# Fitting a helical minibinder to shikimate kinase

How do you cover a greasy patch on a protein while also satisfying the charged and polar groups around it? That is the problem at this site on shikimate kinase from Pseudomonadota, where helices display leucines and alanines beside lysine, arginine and amide side chains. We approach it with a 68-residue minibinder that meets the target through two of its helices.

Here is the target: MAVQPPNRTIFLVGMMGAGKSTIGKALAALMGTKFVDLDRELEERCGVSIPHIFETEGEAGFRCRETRLLQEYAKASDMVVATGGGVVTREENREILKASPAVAVHLKVSPEECFRRTQGTDRPLLQCADPMEKICRLLQERGPLYEEVADISYETDGMKAARAAQELLNSIHQHQLVKEQE

And here is the starting binder: SEEERQRAIKLRIVFAFDGFVKLLRAGDEPRADRFEERFVEAAAQGASNEELAGVLMELRDTVIKVYQ

The predicted pose of the binder on its target:
Amino acid sequence: MAVQPPNRTIFLVGMMGAGKSTIGKALAALMGTKFVDLDRELEERCGVSIPHIFETEGEAGFRCRETRLLQEYAKASDMVVATGGGVVTREENREILKASPAVAVHLKVSPEECFRRTQGTDRPLLQCADPMEKICRLLQERGPLYEEVADISYETDGMKAARAAQELLNSIHQHQLVKEQE
Amino acid sequence: SEEERQRAIKLRIVFAFDGFVKLLRAGDEPRADRFEERFVEAAAQGASNEELAGVLMELRDTVIKVYQ
Repeated sequence: MAVQPPNRTIFLVGMMGAGKSTIGKALAALMGTKFVDLDRELEERCGVSIPHIFETEGEAGFRCRETRLLQEYAKASDMVVATGGGVVTREENREILKASPAVAVHLKVSPEECFRRTQGTDRPLLQCADPMEKICRLLQERGPLYEEVADISYETDGMKAARAAQELLNSIHQHQLVKEQE
Repeated sequence: SEEERQRAIKLRIVFAFDGFVKLLRAGDEPRADRFEERFVEAAAQGASNEELAGVLMELRDTVIKVYQ
């Protein structure tokens, strides 16, 4: 079997609860690459939590920092990067993802699975009276944005992370083969 | 480099595994899922190419037995 070409960064986009971290770690392990969770990397670089950044600088401050890290990782290779659920809400970020040689993968999730997987988590946007209704609104608003940037879309409902990672690896490989022939 | 060579070997093992696990899944989905979970978890825990190839060989032997 032919050696795979050098991998550009693979960005995982999608709603919270879509499995970006779980599937992303498995995918990186199969590919022999690094895995980075962009939200966690942002917290490590800032020395404070994302809720703290929201409290002190607001969402706008968080989004500026998010954009800077996205730009940095868009230039990297041999990585799988899980992005925050709101990364696509900023037009600048969508342009970075679309202009990048990286492969963007939209991990799709139903509202029901998103709700089930995010229960008990400390997510600022879900600290509200009706988290399920919020999830539905976010999916309606963000779904087109995830599809705008995605090179590959993958349905995660009912899929174990191991199978999703193997299926995604095949899809990414096929995508890269077609792109190289052009 | 040696790192690139080792990654290439890993990918060969991973794609071979995918092929055999799909064959097993056609006849015994729960067993295929268990092999796949074992393989991916081993990779995530930093298993060597030799260790991953061991899982692949067990899977291959299982597939051969099922289809004979």

Every structure and binding effect here is a model prediction, and experiments might tell a different story. We compare each mutant with the parent sequence, meaning the best design up to that point.

## 1. Mutant V21H

We begin on the binder's first helix, where Val21, which has no lasting contact with the target, becomes histidine. The V21H mutant shows reduced predicted binding. Histidine finds no steady partner either, and binder Glu29 loses its salt bridge to target Arg163, so the cost may be indirect. We keep valine.

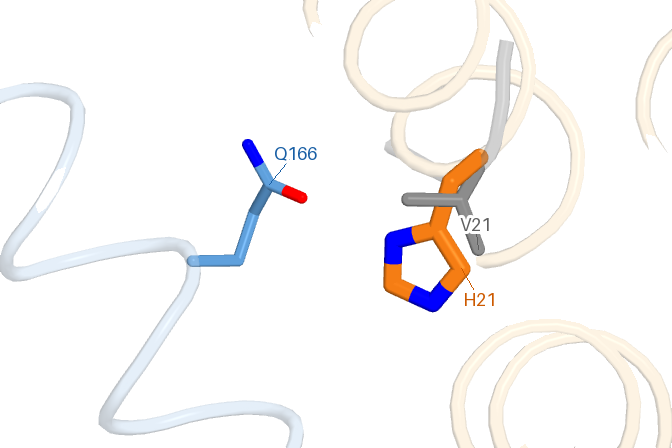
V21H near target Gln166, with the old side chain in gray, the new one in orange and the target in blue. Here and below, any dashes link polar atoms that lie close in one sampled model; the text follows the consensus of the predictions, so the two can differ.

## 2. Mutant D33E

On the binder's second helix, Asp33 only grazes target Lys160 and Arg163. Relative to the parent sequence, D33E is predicted to bind about the same. The longer acid reaches Lys160 and forms a salt bridge, but binder Glu36 loses contact with target Ala162. Gains and losses may cancel, and aspartate stays.

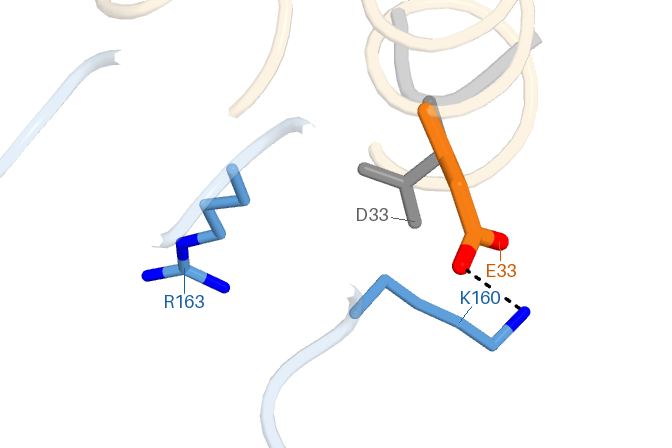
D33E beside target Lys160 and Arg163.

## 3. Mutant F15A

Phe15, on the binder's first helix, lies against target Leu169 and His173. What happens when it shrinks to alanine? With F15A, the modelled association seems to deteriorate sharply. Alanine makes no steady contact, the binder shifts, and its Arg7 loses a salt bridge to target Asp78. The ring probably helps seat the whole helix, and we retain it.

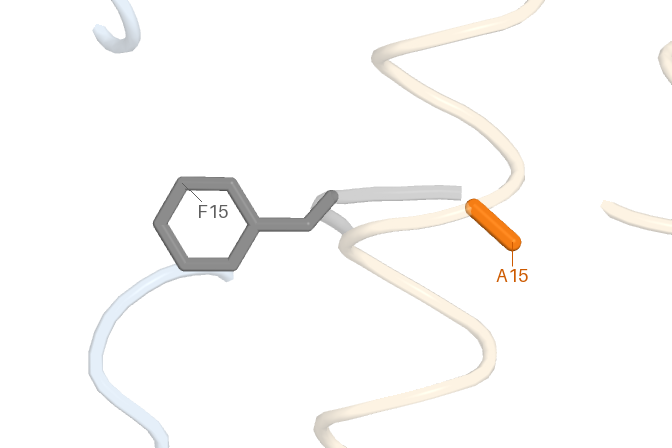
F15A, with the old binder laid onto the new pose and no target residue close enough to draw.

## 4. Mutant E29W/D33W/E36D

Now three acids on the binder's second helix change together. Glu29 pairs with target Arg163, Asp33 brushes target Lys160 and Arg163, and Glu36 rests on target Ala162 and Arg163. This mutant shows greatly reduced predicted binding, and it cannot be placed reliably on the target. Two bulky tryptophans may be a poor trade for acids facing a basic patch, though we cannot blame any single swap. None is kept.

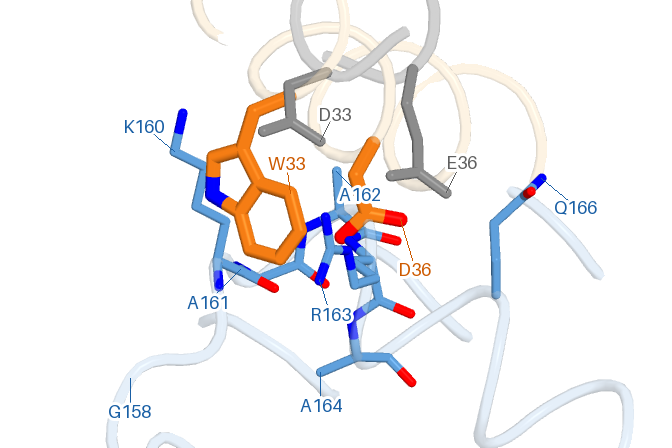
E36D and D33W laid onto the earlier pose, near target Lys160, Ala162, Arg163 and Gln166.

## 5. Mutant A8R/K10R/R12I

Back on the binder's first helix, Ala8 and Arg12 skim the target's N-terminal segment, while Lys10 hydrogen-bonds to the backbone of target Ala29. Relative to the parent sequence, A8R/K10R/R12I is expected to bind better.

Arg8 now lies against target Pro5, Arg10 keeps the backbone bond and adds target Leu30, and Ile12 has no steady partner. Binder Leu11 and Val14 also reach target Leu169, and binder Phe15 reaches target Asn170, although the bridge from binder Glu29 to target Arg163 goes. Closer packing along the helix plausibly explains the gain, but the credit belongs to the group. This becomes our parent sequence.

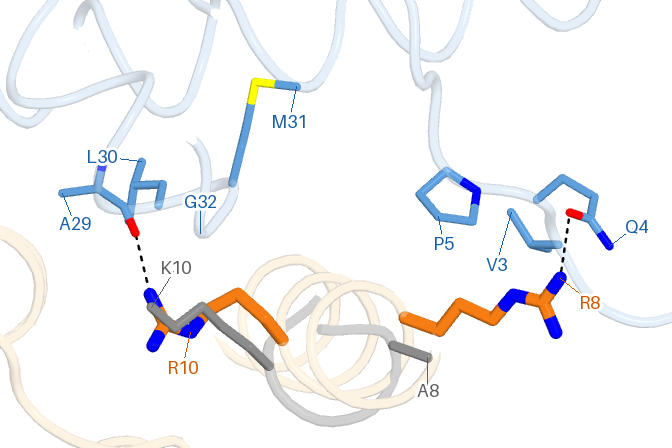
K10R and A8R, with target residues including Pro5, Ala29 and Leu30.

## 6. Mutant F15I/R25Q/E37L

These swaps span both binder helices. Phe15 touches target Leu169, Asn170 and His173, Arg25 sits against the like-charged target Arg163, and Glu37 pairs with target Lys160. With F15I/R25Q/E37L, the computed association seems to deteriorate severely, and no convincing pose emerges. Any relief of charge repulsion is presumably outweighed by losing the ring, the salt bridge or both. The parent sequence stands.

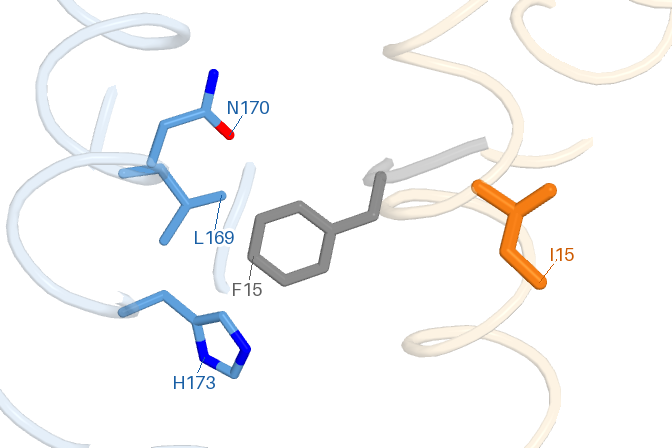
F15I laid onto the earlier pose, beside target Leu169, Asn170 and His173.

## 7. Mutant E36Q

In the parent sequence, binder Glu36 rests on target Ala162 and Arg163 and forms a salt bridge with that arginine. Glutamine has nearly the same shape without the charge. The E36Q mutant shows improved predicted binding.

Gln36 keeps both packing partners and adds target Gln166. Meanwhile, target Arg163 gives up a bridge to binder Asp33 and regains the one to binder Glu29. Perhaps a neutral amide eases the crowding of acids around one arginine while still suiting a polar surface. We carry E36Q forward.

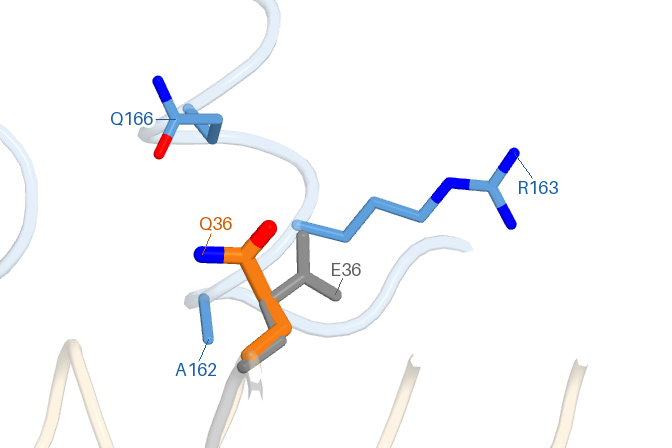
E36Q with target Ala162, Arg163 and Gln166.

## 8. Mutant R10K

Binder Arg10 bonds to the backbone of target Ala29 and leans on target Leu30, and here it returns to lysine. Relative to the parent sequence, R10K probably binds the same in the prediction. Lysine preserves the hydrogen bond and touches target Gly32 in place of Leu30, suggesting that either long donor will serve. Arginine stays.

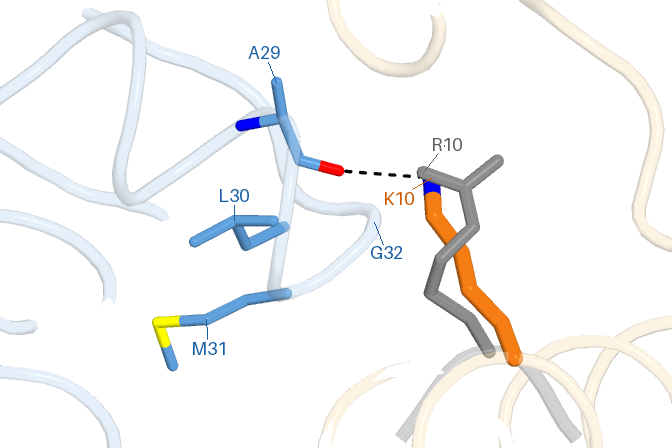
R10K beside target Ala29, Leu30, Met31 and Gly32.

## 9. Mutant F15T

Binder Phe15 now contacts target Val3 as well as Leu169, Asn170 and His173. With F15T, the predicted association seems to weaken greatly. There is no trustworthy pose from which to read new contacts, but a short, branched, partly polar side chain probably cannot span the surface the ring covers. We keep phenylalanine.

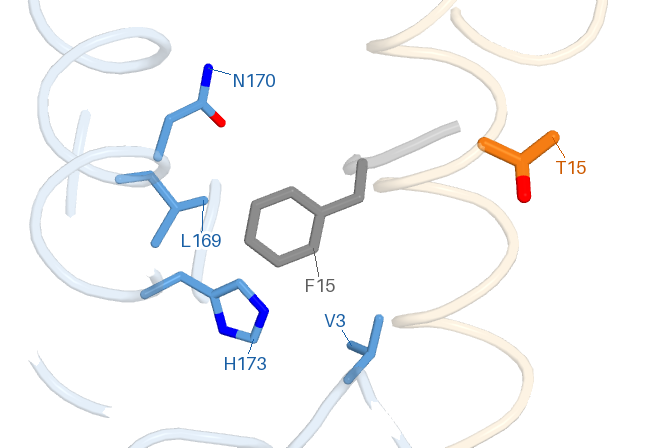
F15T laid onto the earlier pose, with target Val3, Leu169, Asn170 and His173.

## 10. Mutant Q36I

Binder Gln36, lying against target Ala162, Arg163 and Gln166, becomes the hydrophobic isoleucine. The Q36I mutant shows much weaker predicted binding. Isoleucine holds the first two partners but loses Gln166. Contacts on the other helix rearrange too: binder Val14 trades target Leu30 for Leu169, and binder Phe15 loses target Asn170. A branched, nonpolar group may fit this polar spot badly enough to disturb its neighbours. Glutamine remains.

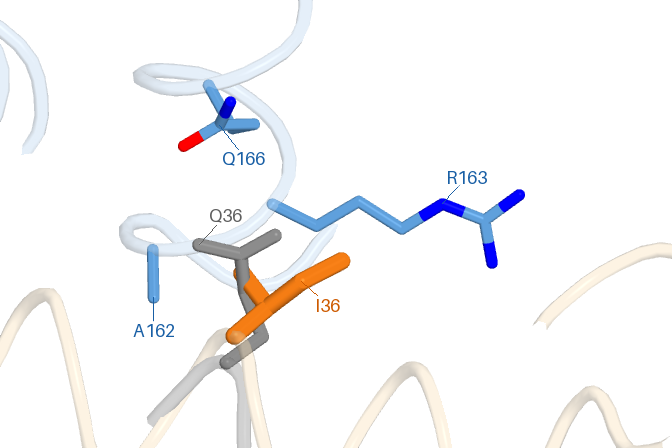
Q36I facing target Ala162, Arg163 and Gln166.

## 11. Mutant D33E

We meet D33E again, now with glutamine nearby at binder position 36. Binder Asp33 makes only glancing contact with target Lys160 and Arg163. Relative to the parent sequence, D33E is computed to bind about equally well. This time the glutamate bridges to Arg163. An exposed ion pair may barely repay the cost of shedding water, and the swap is not adopted.

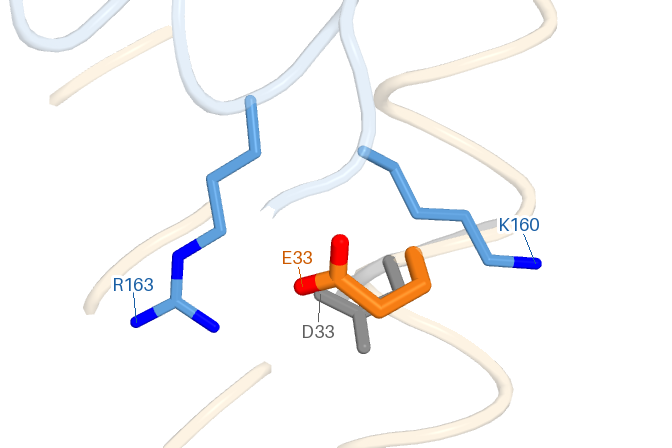
D33E with target Lys160 and Arg163.

## 12. Mutant F15Q

Glutamine offers a flexible, polar chain where binder Phe15 meets target Val3, Leu169, Asn170 and His173. With F15Q, the modelled association seems to fall off steeply, leaving no dependable pose. Taken with alanine and threonine, this suggests that the position needs a broad nonpolar face as well as reach. Phe15 stays.

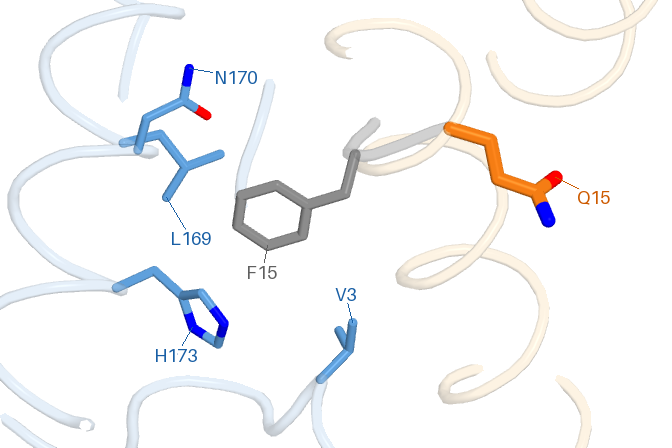
F15Q laid onto the earlier pose, near target Val3, Leu169, Asn170 and His173.

## 13. Mutant F39M

On the binder's second helix, Phe39 presses against target Leu30. Methionine is also hydrophobic, but slimmer and more flexible. The F39M mutant shows a large drop in predicted binding and has no well-defined placement. That one contact hardly explains so large an effect, though the rigid ring may also brace the binder's own helices. We leave Phe39 in place.

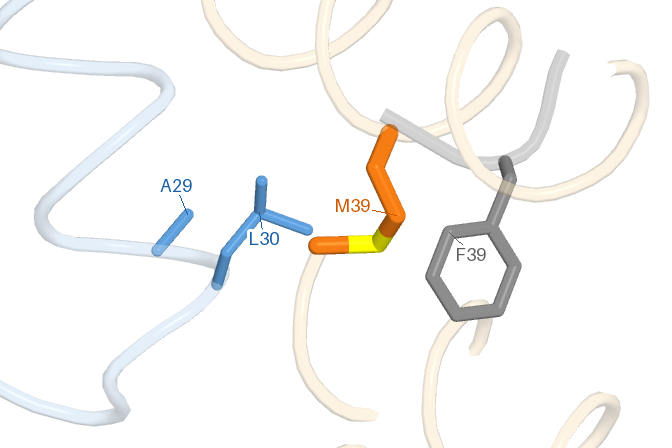
F39M near target Ala29 and Leu30.

## 14. Mutant R10I/R25D/E37D

Three charged binder residues change here. Arg10 engages target Ala29 and Leu30, Arg25 lies against target Arg163, and Glu37 bridges to target Lys160. Relative to the parent sequence, R10I/R25D/E37D is predicted to bind far worse, with no credible pose. Isoleucine cannot donate the side-chain hydrogen bond, and a shorter acid may miss Lys160, but the three effects cannot be separated. All are set aside.

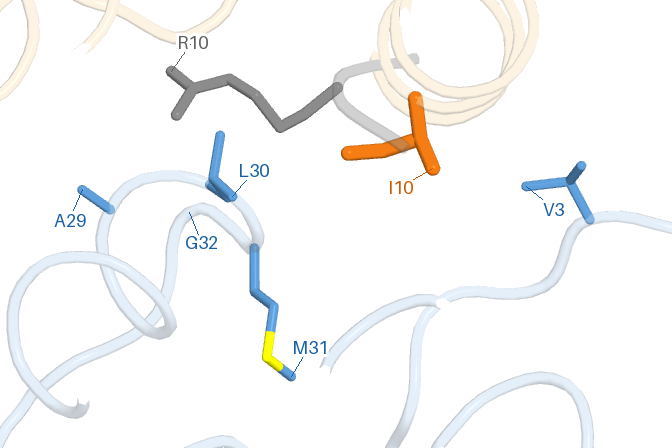
R10I laid onto the earlier pose, with target residues including Ala29, Leu30 and Gly32.

## 15. Mutant A44M

Ala44, far along the binder's second helix, just brushes target Ala29. With A44M, the predicted association seems to improve. Methionine stretches across target Lys25, Ala26 and Ala29, with no contacts lost elsewhere. Its flexible chain likely covers nonpolar surface that alanine leaves open, on the two methyl groups and the lysine's hydrocarbon stem. A44M joins the parent sequence.

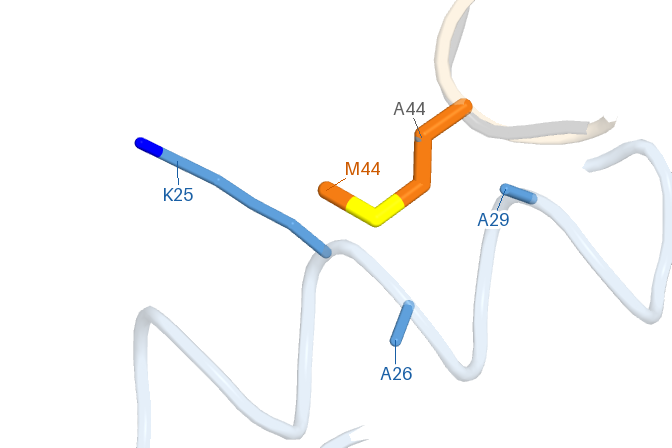
A44M with target Lys25, Ala26 and Ala29.

## 16. Mutant R10K

With Met44 in the binder, we revisit its Arg10, which still engages the backbone of target Ala29 and touches target Leu30. The R10K mutant shows essentially unchanged predicted binding. Lysine keeps the hydrogen bond, while the Leu30 contact goes, as does that between binder Arg8 and target Pro5. Those two contacts apparently matter little, and the parent sequence is retained.

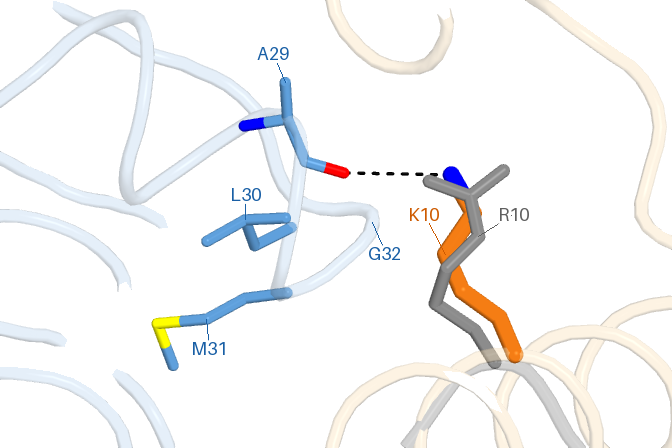
R10K near target Ala29, Leu30, Met31 and Gly32.

## What this target asks of a binder

The best design overall carries A8R/K10R/R12I/E36Q/A44M and is predicted to bind far better than the starting binder.

Its sequence is: SEEERQRRIRLIIVFAFDGFVKLLRAGDEPRADRFQERFVEAAMQGASNEELAGVLMELRDTVIKVYQ

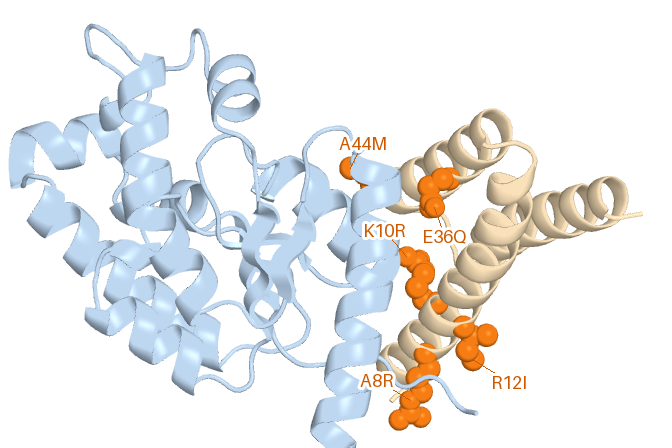
The whole final complex, with the target in pale blue, the binder in pale orange and the side chains that differ from the start as orange spheres.

So what should we take away? The predictions favor two aromatic anchors on the binder: Phe15 against target Leu169 and His173, and Phe39 against target Leu30. Binder Leu11, Val14, Val40 and Ala43 fill out the nonpolar face, though none is varied here, and methionine at position 44 extends it over target Lys25, Ala26 and Ala29.

Around that face, they favor neutral, polar glutamine at binder position 36, while position 10 accepts either arginine or lysine as a donor to the target backbone. Binder Arg7, Glu29 and Glu37 supply salt bridges whose individual worth remains untested.

The predictions argue against trading either ring for a smaller or more flexible side chain, and against isoleucine at binder position 36 or histidine at 21. An extra salt bridge from position 33 brings no clear predicted gain, so a new contact alone is no guarantee of a better design.